# Fitting a nanobody to ribosomal protein L18E

The target is ribosomal protein L18E from an archaeon of the TACK group. Its site combines the N-terminal region, including a lysine-rich helix, with aromatic and acidic residues near the C-terminus.

Target sequence: MVSHRYLAKKKLRTLKNYSKLWKVVYRYVKRPRRKMVEVNVEKLNYLTREGDIAVVPGVVLGGGKIDHKITVVAVSFTKGSLKKLEEAGCKYIYMWELDEPPRGPNIKLII

Starting nanobody: DVQLVESGGGLVQPGGSLRLSCAASESISRFFLLAWYRQGPGEQRELVAVIFSDGTTDYADSVKGRFTISRDNAKNMVYLLMSNLRPEDTAVYYCNRGSRGPWGQGTQVTVSS

Here is the predicted structure of the unmutated complex.
Amino acid sequence: MVSHRYLAKKKLRTLKNYSKLWKVVYRYVKRPRRKMVEVNVEKLNYLTREGDIAVVPGVVLGGGKIDHKITVVAVSFTKGSLKKLEEAGCKYIYMWELDEPPRGPNIKLII
Amino acid sequence: DVQLVESGGGLVQPGGSLRLSCAASESISRFFLLAWYRQGPGEQRELVAVIFSDGTTDYADSVKGRFTISRDNAKNMVYLLMSNLRPEDTAVYYCNRGSRGPWGQGTQVTVSS
């Protein structure tokens, strides 16, 4: 079976070479499934400003609210989280779908 | 944008075979993956088979051992060879380089006795 986690791990074998950030992301994503990072949208809301790029090395969950536009790169997203991200005008990207790592000063690793 | 055009679907009896084709508008050799998805009546689109840039493949459990994905980089083609078809394989089949659109028109496969 092909899962978002499997695809992300495979993609990160090359992404990890891009920067220290992506090496850290790879380390978190390689952890056993029971230890996978889980981040609710409310934590994204609290830790980001409009225009930020949030990198979550795990699953984004639908708990709470998000009220500003960001780009979220994650291993996977729950249905509830996608609904809330779309309602707030956010852009979401599955990690394996990255053609190239995002660039800019407003990239935040969120665990 | 890369355009991917699916073809090769049709009506087939249970146990039969079909080969689906996916023609790409540009070189496919550098895509991280190419995949076949399917969507049955009233169902969500599901991943069926994937081929990665390194040539490795993977399959949904429901088709493992019956379907084979392959690629021809020189022709910019991706194929899905479907064998031992079952009624539950009835769906519109789509080729894509990601999990999101744009999606093509797809190609209908109908398995009926």

Every structure and every effect on binding here is a computed prediction, not a measurement. Residues are numbered sequentially along each chain, without an antibody scheme, and all mutations are in the binder.

## CDR2 and CDR3

Q: Is lysine in place of Tyr59, with asparagine in place of Gly98, predicted to improve on the starting design?

A: Yes, an improvement, and both mutations carry forward. In CDR3, Asn98 rests against target Glu97, which glycine only grazes, and binder Arg100 gains packing there too. In CDR2, Lys59 merely brushes the target's N-terminus. Asn98 looks the likelier contributor, but neither mutation is tested alone.

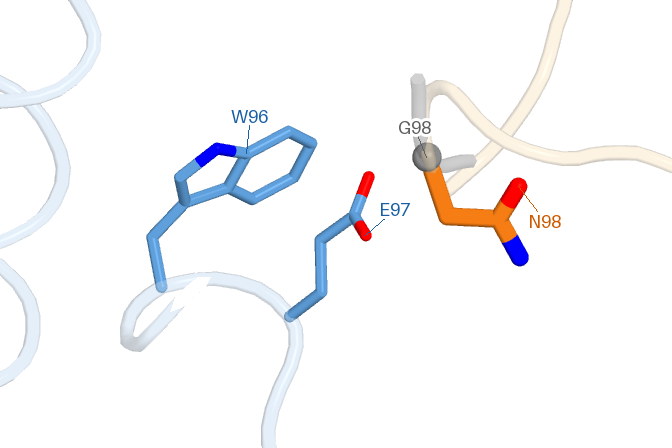
Asparagine (orange) in place of Gly98 (gray), with target Trp96 and Glu97 (blue). The close-ups each come from a single predicted structure, whose polar contacts are dashed; some don't hold up in repeat predictions, and the text doesn't count them.

Q: With glutamate in place of Phe52 and isoleucine in place of Asp58, is predicted binding stronger or weaker than for the best design so far?

A: Much weaker, with no reliable pose. In CDR2, Phe52 lies against target Tyr6, Leu7 and Lys10, and Asp58 against target Val2. A carboxylate probably suits Phe52's largely nonpolar patch poorly, though isoleucine may share the blame.

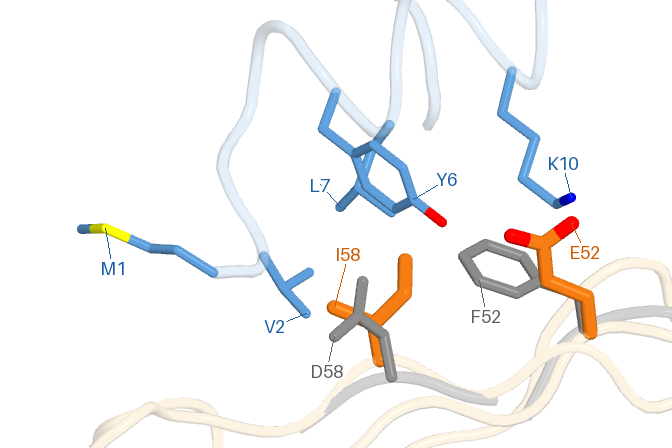
Glutamate in place of Phe52 and isoleucine in place of Asp58, overlaid on the earlier pose near target Val2, Tyr6, Leu7 and Lys10.

## Across the three loops

Q: Quick check on histidine in place of Phe32 and leucine in place of Asp58: predicted gain, loss, or wash?

A: A large loss, and the binder's placement becomes uncertain. Phe32 in CDR1 spans target Lys10, Lys11 and Trp96. A smaller, more polar ring may cover them less well, but its effect cannot be separated from leucine's.

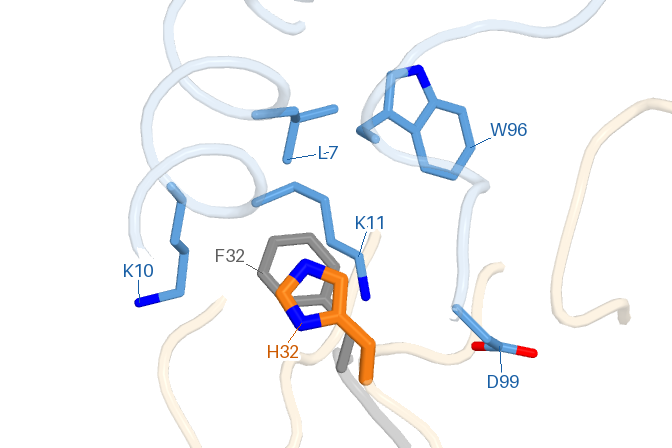
Histidine in place of Phe32, with target Lys10, Lys11 and Trp96.

Q: Would you expect histidine in place of Asp58, with tryptophan in place of Arg100, to be an improvement?

A: No, a long step backward in the prediction, with no dependable pose. Binder Arg100 hydrogen-bonds to the backbone of target Tyr92 and leans on target Glu97. Tryptophan lacks its charge and flexibility, which may matter, as may the histidine.

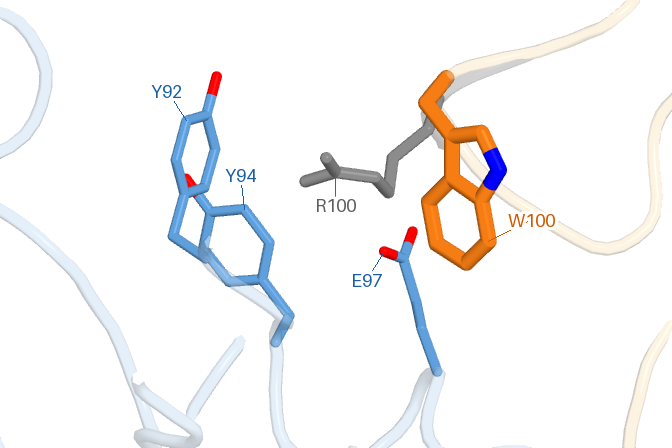
Tryptophan in place of Arg100, overlaid on the earlier pose near target Tyr92, Tyr94 and Glu97.

Q: Which describes the variant with threonine in place of Ser99 and lysine in place of Arg100: a stronger predicted binder, or a weaker one?

A: A stronger one in the model, so both mutations stay. Thr99 keeps serine's packing on target Trp96 and hydrogen bonds to target Glu97. Lys100 trades arginine's hydrogen bond to target Tyr92 for packing, and forms a salt bridge with that glutamate. The charge pairing plausibly helps, although credit belongs to both mutations together.

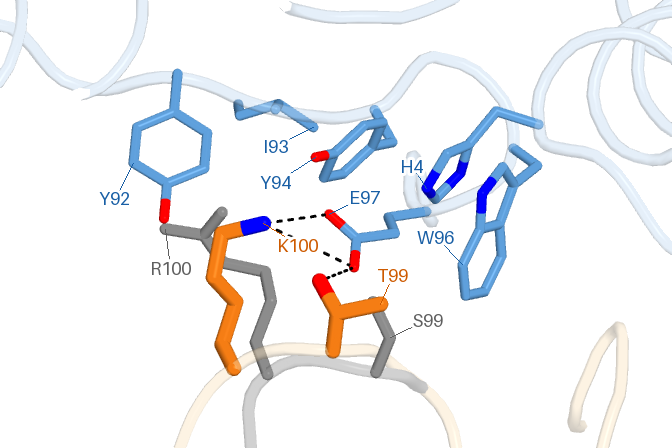
Threonine in place of Ser99 and lysine in place of Arg100, with target Tyr92, Trp96 and Glu97.

## Along the target's N-terminal helix

Q: Asparagine in place of Asp58: predicted gain, loss, or wash?

A: Gain, and it is kept. Asn58 still touches target Val2 and adds packing and a hydrogen bond with target Tyr6. A neutral amide of similar size apparently suits this spot better than a carboxylate.

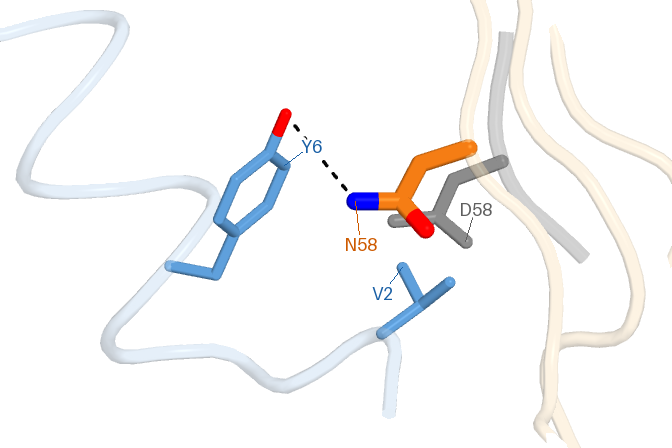
Asparagine in place of Asp58, with target Val2 and Tyr6.

Q: Is arginine in place of Phe52 predicted to improve on the best design so far?

A: No, it is a major setback, and no trustworthy pose emerges. This lone mutation removes the ring covering target Tyr6, Leu7 and Lys10. Lost nonpolar packing and repulsion from that lysine are both plausible causes.

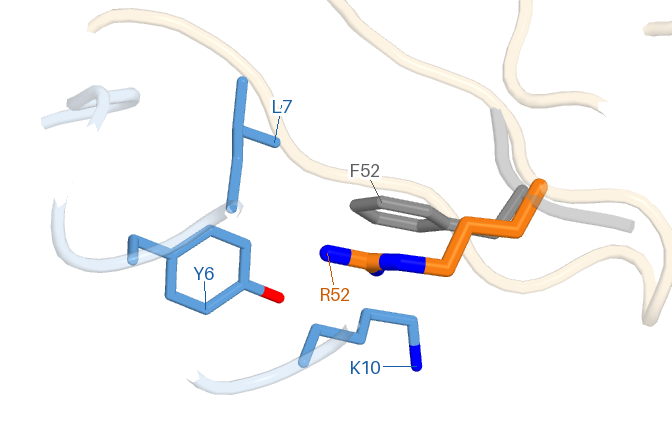
Arginine in place of Phe52, overlaid on the earlier pose near target Tyr6, Leu7 and Lys10.

Q: Do tyrosine in place of Phe32 and threonine in place of Phe52 make a stronger predicted binder, or a weaker one?

A: A far weaker one, which the model cannot place with confidence. Both original rings press on the target helix around Lys10. Threonine offers less surface and tyrosine adds a hydroxyl to accommodate, so either could be responsible.

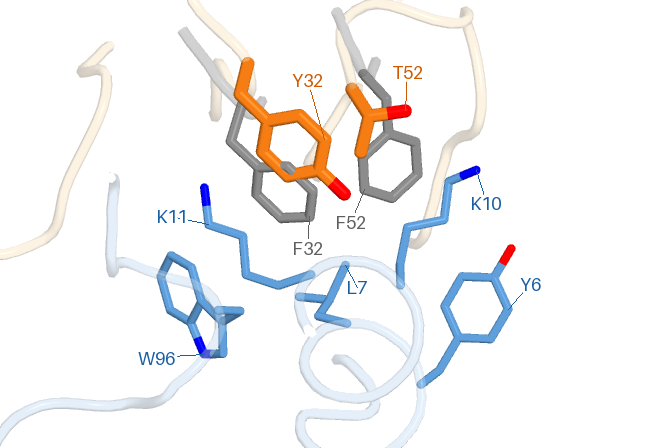
Tyrosine in place of Phe32 and threonine in place of Phe52, with target Tyr6, Leu7, Lys10, Lys11 and Trp96.

Q: Tryptophan in place of Phe32 and methionine in place of Leu34: predicted gain, loss, or wash?

A: Gain, and both carry forward. Trp32 meets the same target Lys10, Lys11 and Trp96, perhaps covering them more fully. Binder position 34 has no lasting target contact before or after, though it could act indirectly.

Elsewhere, framework Gln44 and Ala60 now reach target Lys79 and Met1 respectively, and framework Leu47 hydrogen-bonds with target Val2, backbone to backbone. Binder Asp54 and Thr56 lose their polar links to target Lys10, and binder Asn58 leaves target Val2, suggesting that the whole nanobody shifts.

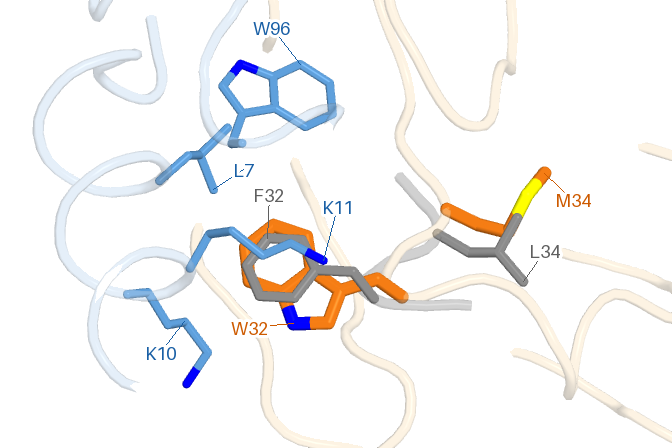
Tryptophan in place of Phe32 and methionine in place of Leu34, with target Lys10, Lys11 and Trp96.

Q: Does aspartate in place of Phe52 bring a predicted improvement?

A: No, a large step backward. Asp52 forms a salt bridge with target Lys10, but the ring's packing disappears, and binder Leu33 loses its hold on target Leu7 and Trp96. A matching charge seems a poor exchange for that nonpolar contact.

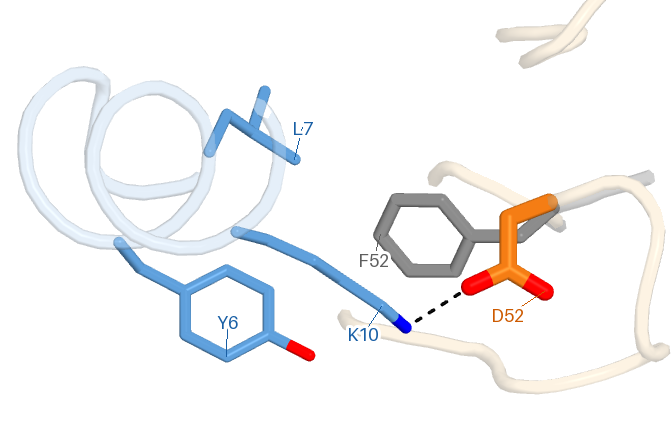
Aspartate in place of Phe52, with target Tyr6, Leu7 and Lys10.

Q: With tyrosine in place of Trp32 and alanine in place of Leu33, is modelled binding stronger or weaker?

A: Much weaker, and the pose is uncertain. Both original CDR1 residues bridge the target's helix and its Trp96. Shrinking them together probably leaves that space underfilled.

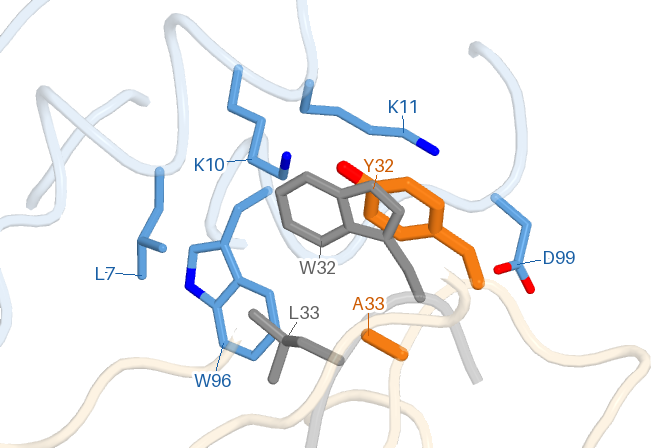
Tyrosine in place of Trp32 and alanine in place of Leu33, with target Leu7, Lys10, Lys11 and Trp96.

Q: Leucine in place of Phe52 and tyrosine in place of Asn58: predicted gain, loss, or wash?

A: A heavy loss. Leu52 only skims target Lys10. Tyr58 keeps the hydrogen bond to target Tyr6 and, like binder Val50, gains packing on target Leu7. However, binder Leu33 leaves that leucine, and binder Leu47 loses its backbone bond to target Val2. The new contacts apparently cannot compensate.

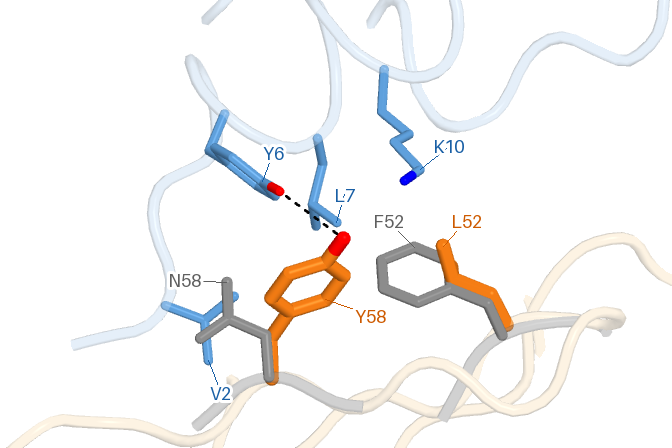
Leucine in place of Phe52 and tyrosine in place of Asn58, with target Val2, Tyr6, Leu7 and Lys10.

Q: Is leucine in place of Trp32 a predicted improvement?

A: No, it falls far behind, without a convincing pose. Because this mutation comes alone, it suggests that hydrophobicity is not enough: spanning target Lys10, Lys11 and Trp96 seems to take a broad ring.

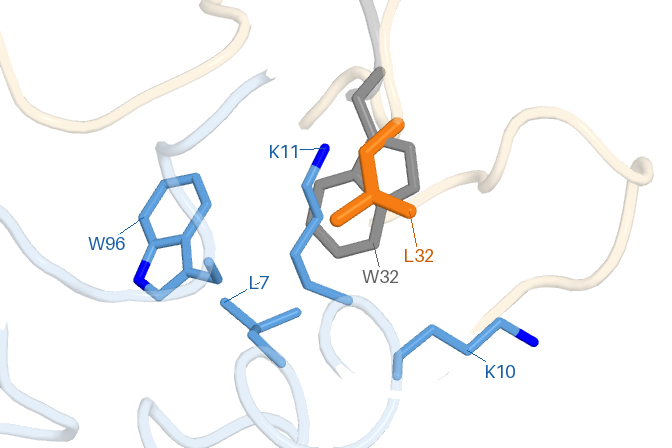
Leucine in place of Trp32, with target Lys10, Lys11 and Trp96.

## Between the target's helix and its Trp96

Q: Do phenylalanine in place of Val50 and arginine in place of Thr99 strengthen or weaken predicted binding?

A: They weaken it greatly, leaving the placement unresolved. Val50 in CDR2 grazes target Leu7, while binder Thr99 nestles against target Tyr94, Trp96 and Glu97, hydrogen-bonding to the last. Either larger side chain might crowd the interface.

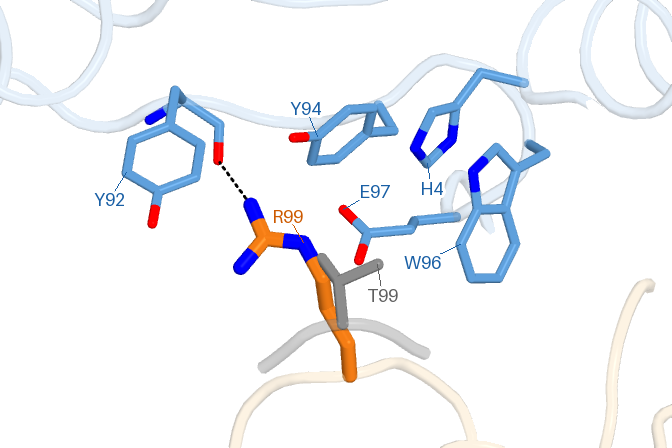
Arginine in place of Thr99, with target Tyr94, Trp96 and Glu97.

Q: Lysine in place of Asn58 and alanine in place of Arg97: predicted gain, loss, or wash?

A: A large loss. Lys58 touches target Tyr6 without the hydrogen bond, and Ala97 gives up arginine's faint contact with target Trp96. Binder Asn98 and Thr99 gain contact with target Asp99, but the threonine leaves target Tyr94 and Trp96, and binder Phe52 leaves target Tyr6. Lost aromatic packing may explain the drop.

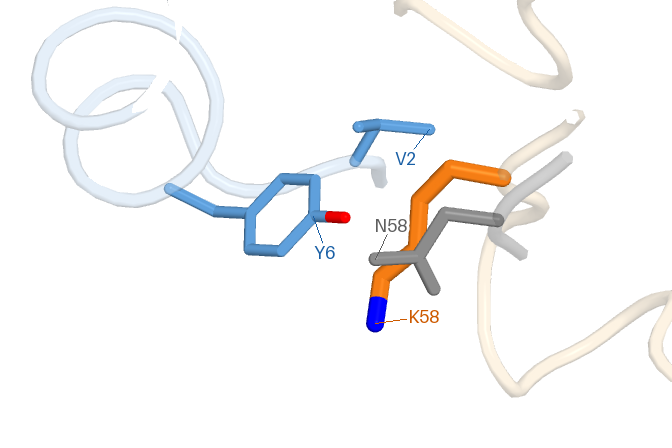
Lysine in place of Asn58, with target Val2 and Tyr6.

Q: Is threonine in place of Leu33, with leucine in place of Phe52, predicted to beat the best design so far?

A: No, it is far worse. Thr33 hydrogen-bonds to target Lys11, Trp96 and Asp99, and some new packing appears elsewhere. Yet Leu52 misses target Tyr6, binder Trp32 loses target Lys10 and Trp96, and binder Gln44 loses target Lys79. The added hydrogen bonds seem not to repay the displaced packing.

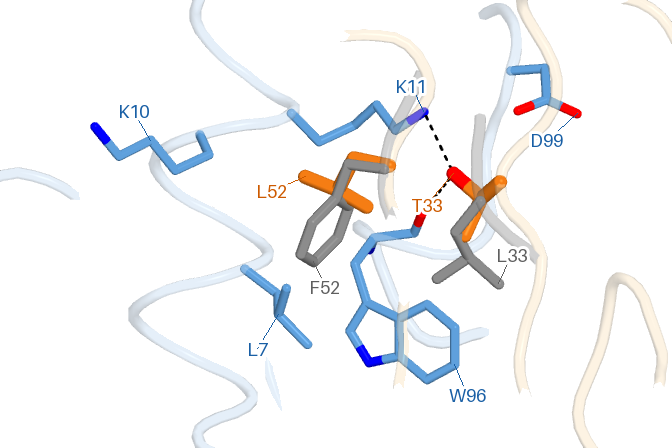
Threonine in place of Leu33 and leucine in place of Phe52, with the old binder overlaid on the new pose near target Leu7, Lys10, Lys11, Trp96 and Asp99.

## The whole interface

The best design overall carries Trp32, Met34, Asn58, Lys59, Asn98, Thr99 and Lys100. It is predicted to bind far better than the starting nanobody, with a confidently modelled interface.

Final sequence: DVQLVESGGGLVQPGGSLRLSCAASESISRFWLMAWYRQGPGEQRELVAVIFSDGTTNKADSVKGRFTISRDNAKNMVYLLMSNLRPEDTAVYYCNRNTKGPWGQGTQVTVSS

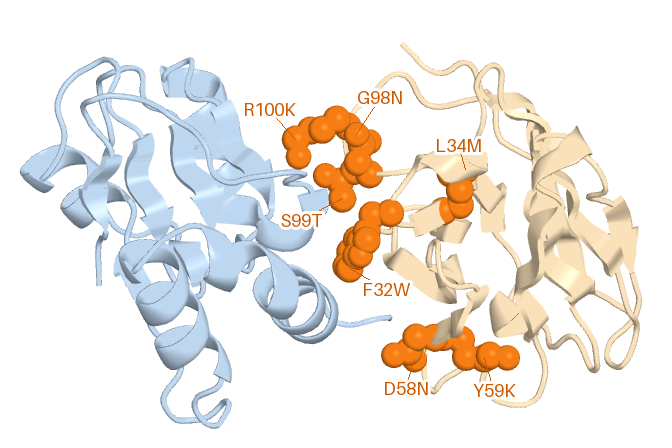
The final complex, with the target pale blue, the binder pale orange and side chains that differ from the start as orange spheres.

The predictions favor a nonpolar core of binder Trp32, Leu33 and Phe52 against the target's helix and its Trp96. Position 32 does best with a broad aromatic ring, and every variant replacing Phe52 fares far worse.

Around that core, they favor a neutral amide at binder position 58 for target Tyr6. In CDR3, they favor compact polar residues at 98 and 99 and lysine at 100, all meeting target Glu97. Framework Gln44, Leu47 and Ala60 complete the rim.

They argue against a charge of either sign at binder position 52 and leucine at 32. Less certainly, since the evidence comes from paired mutations, they discourage shrinking Leu33 or putting bulkier side chains at 50, 99 or 100. In these models, a new salt bridge or hydrogen bond does not pay when it costs the core its packing.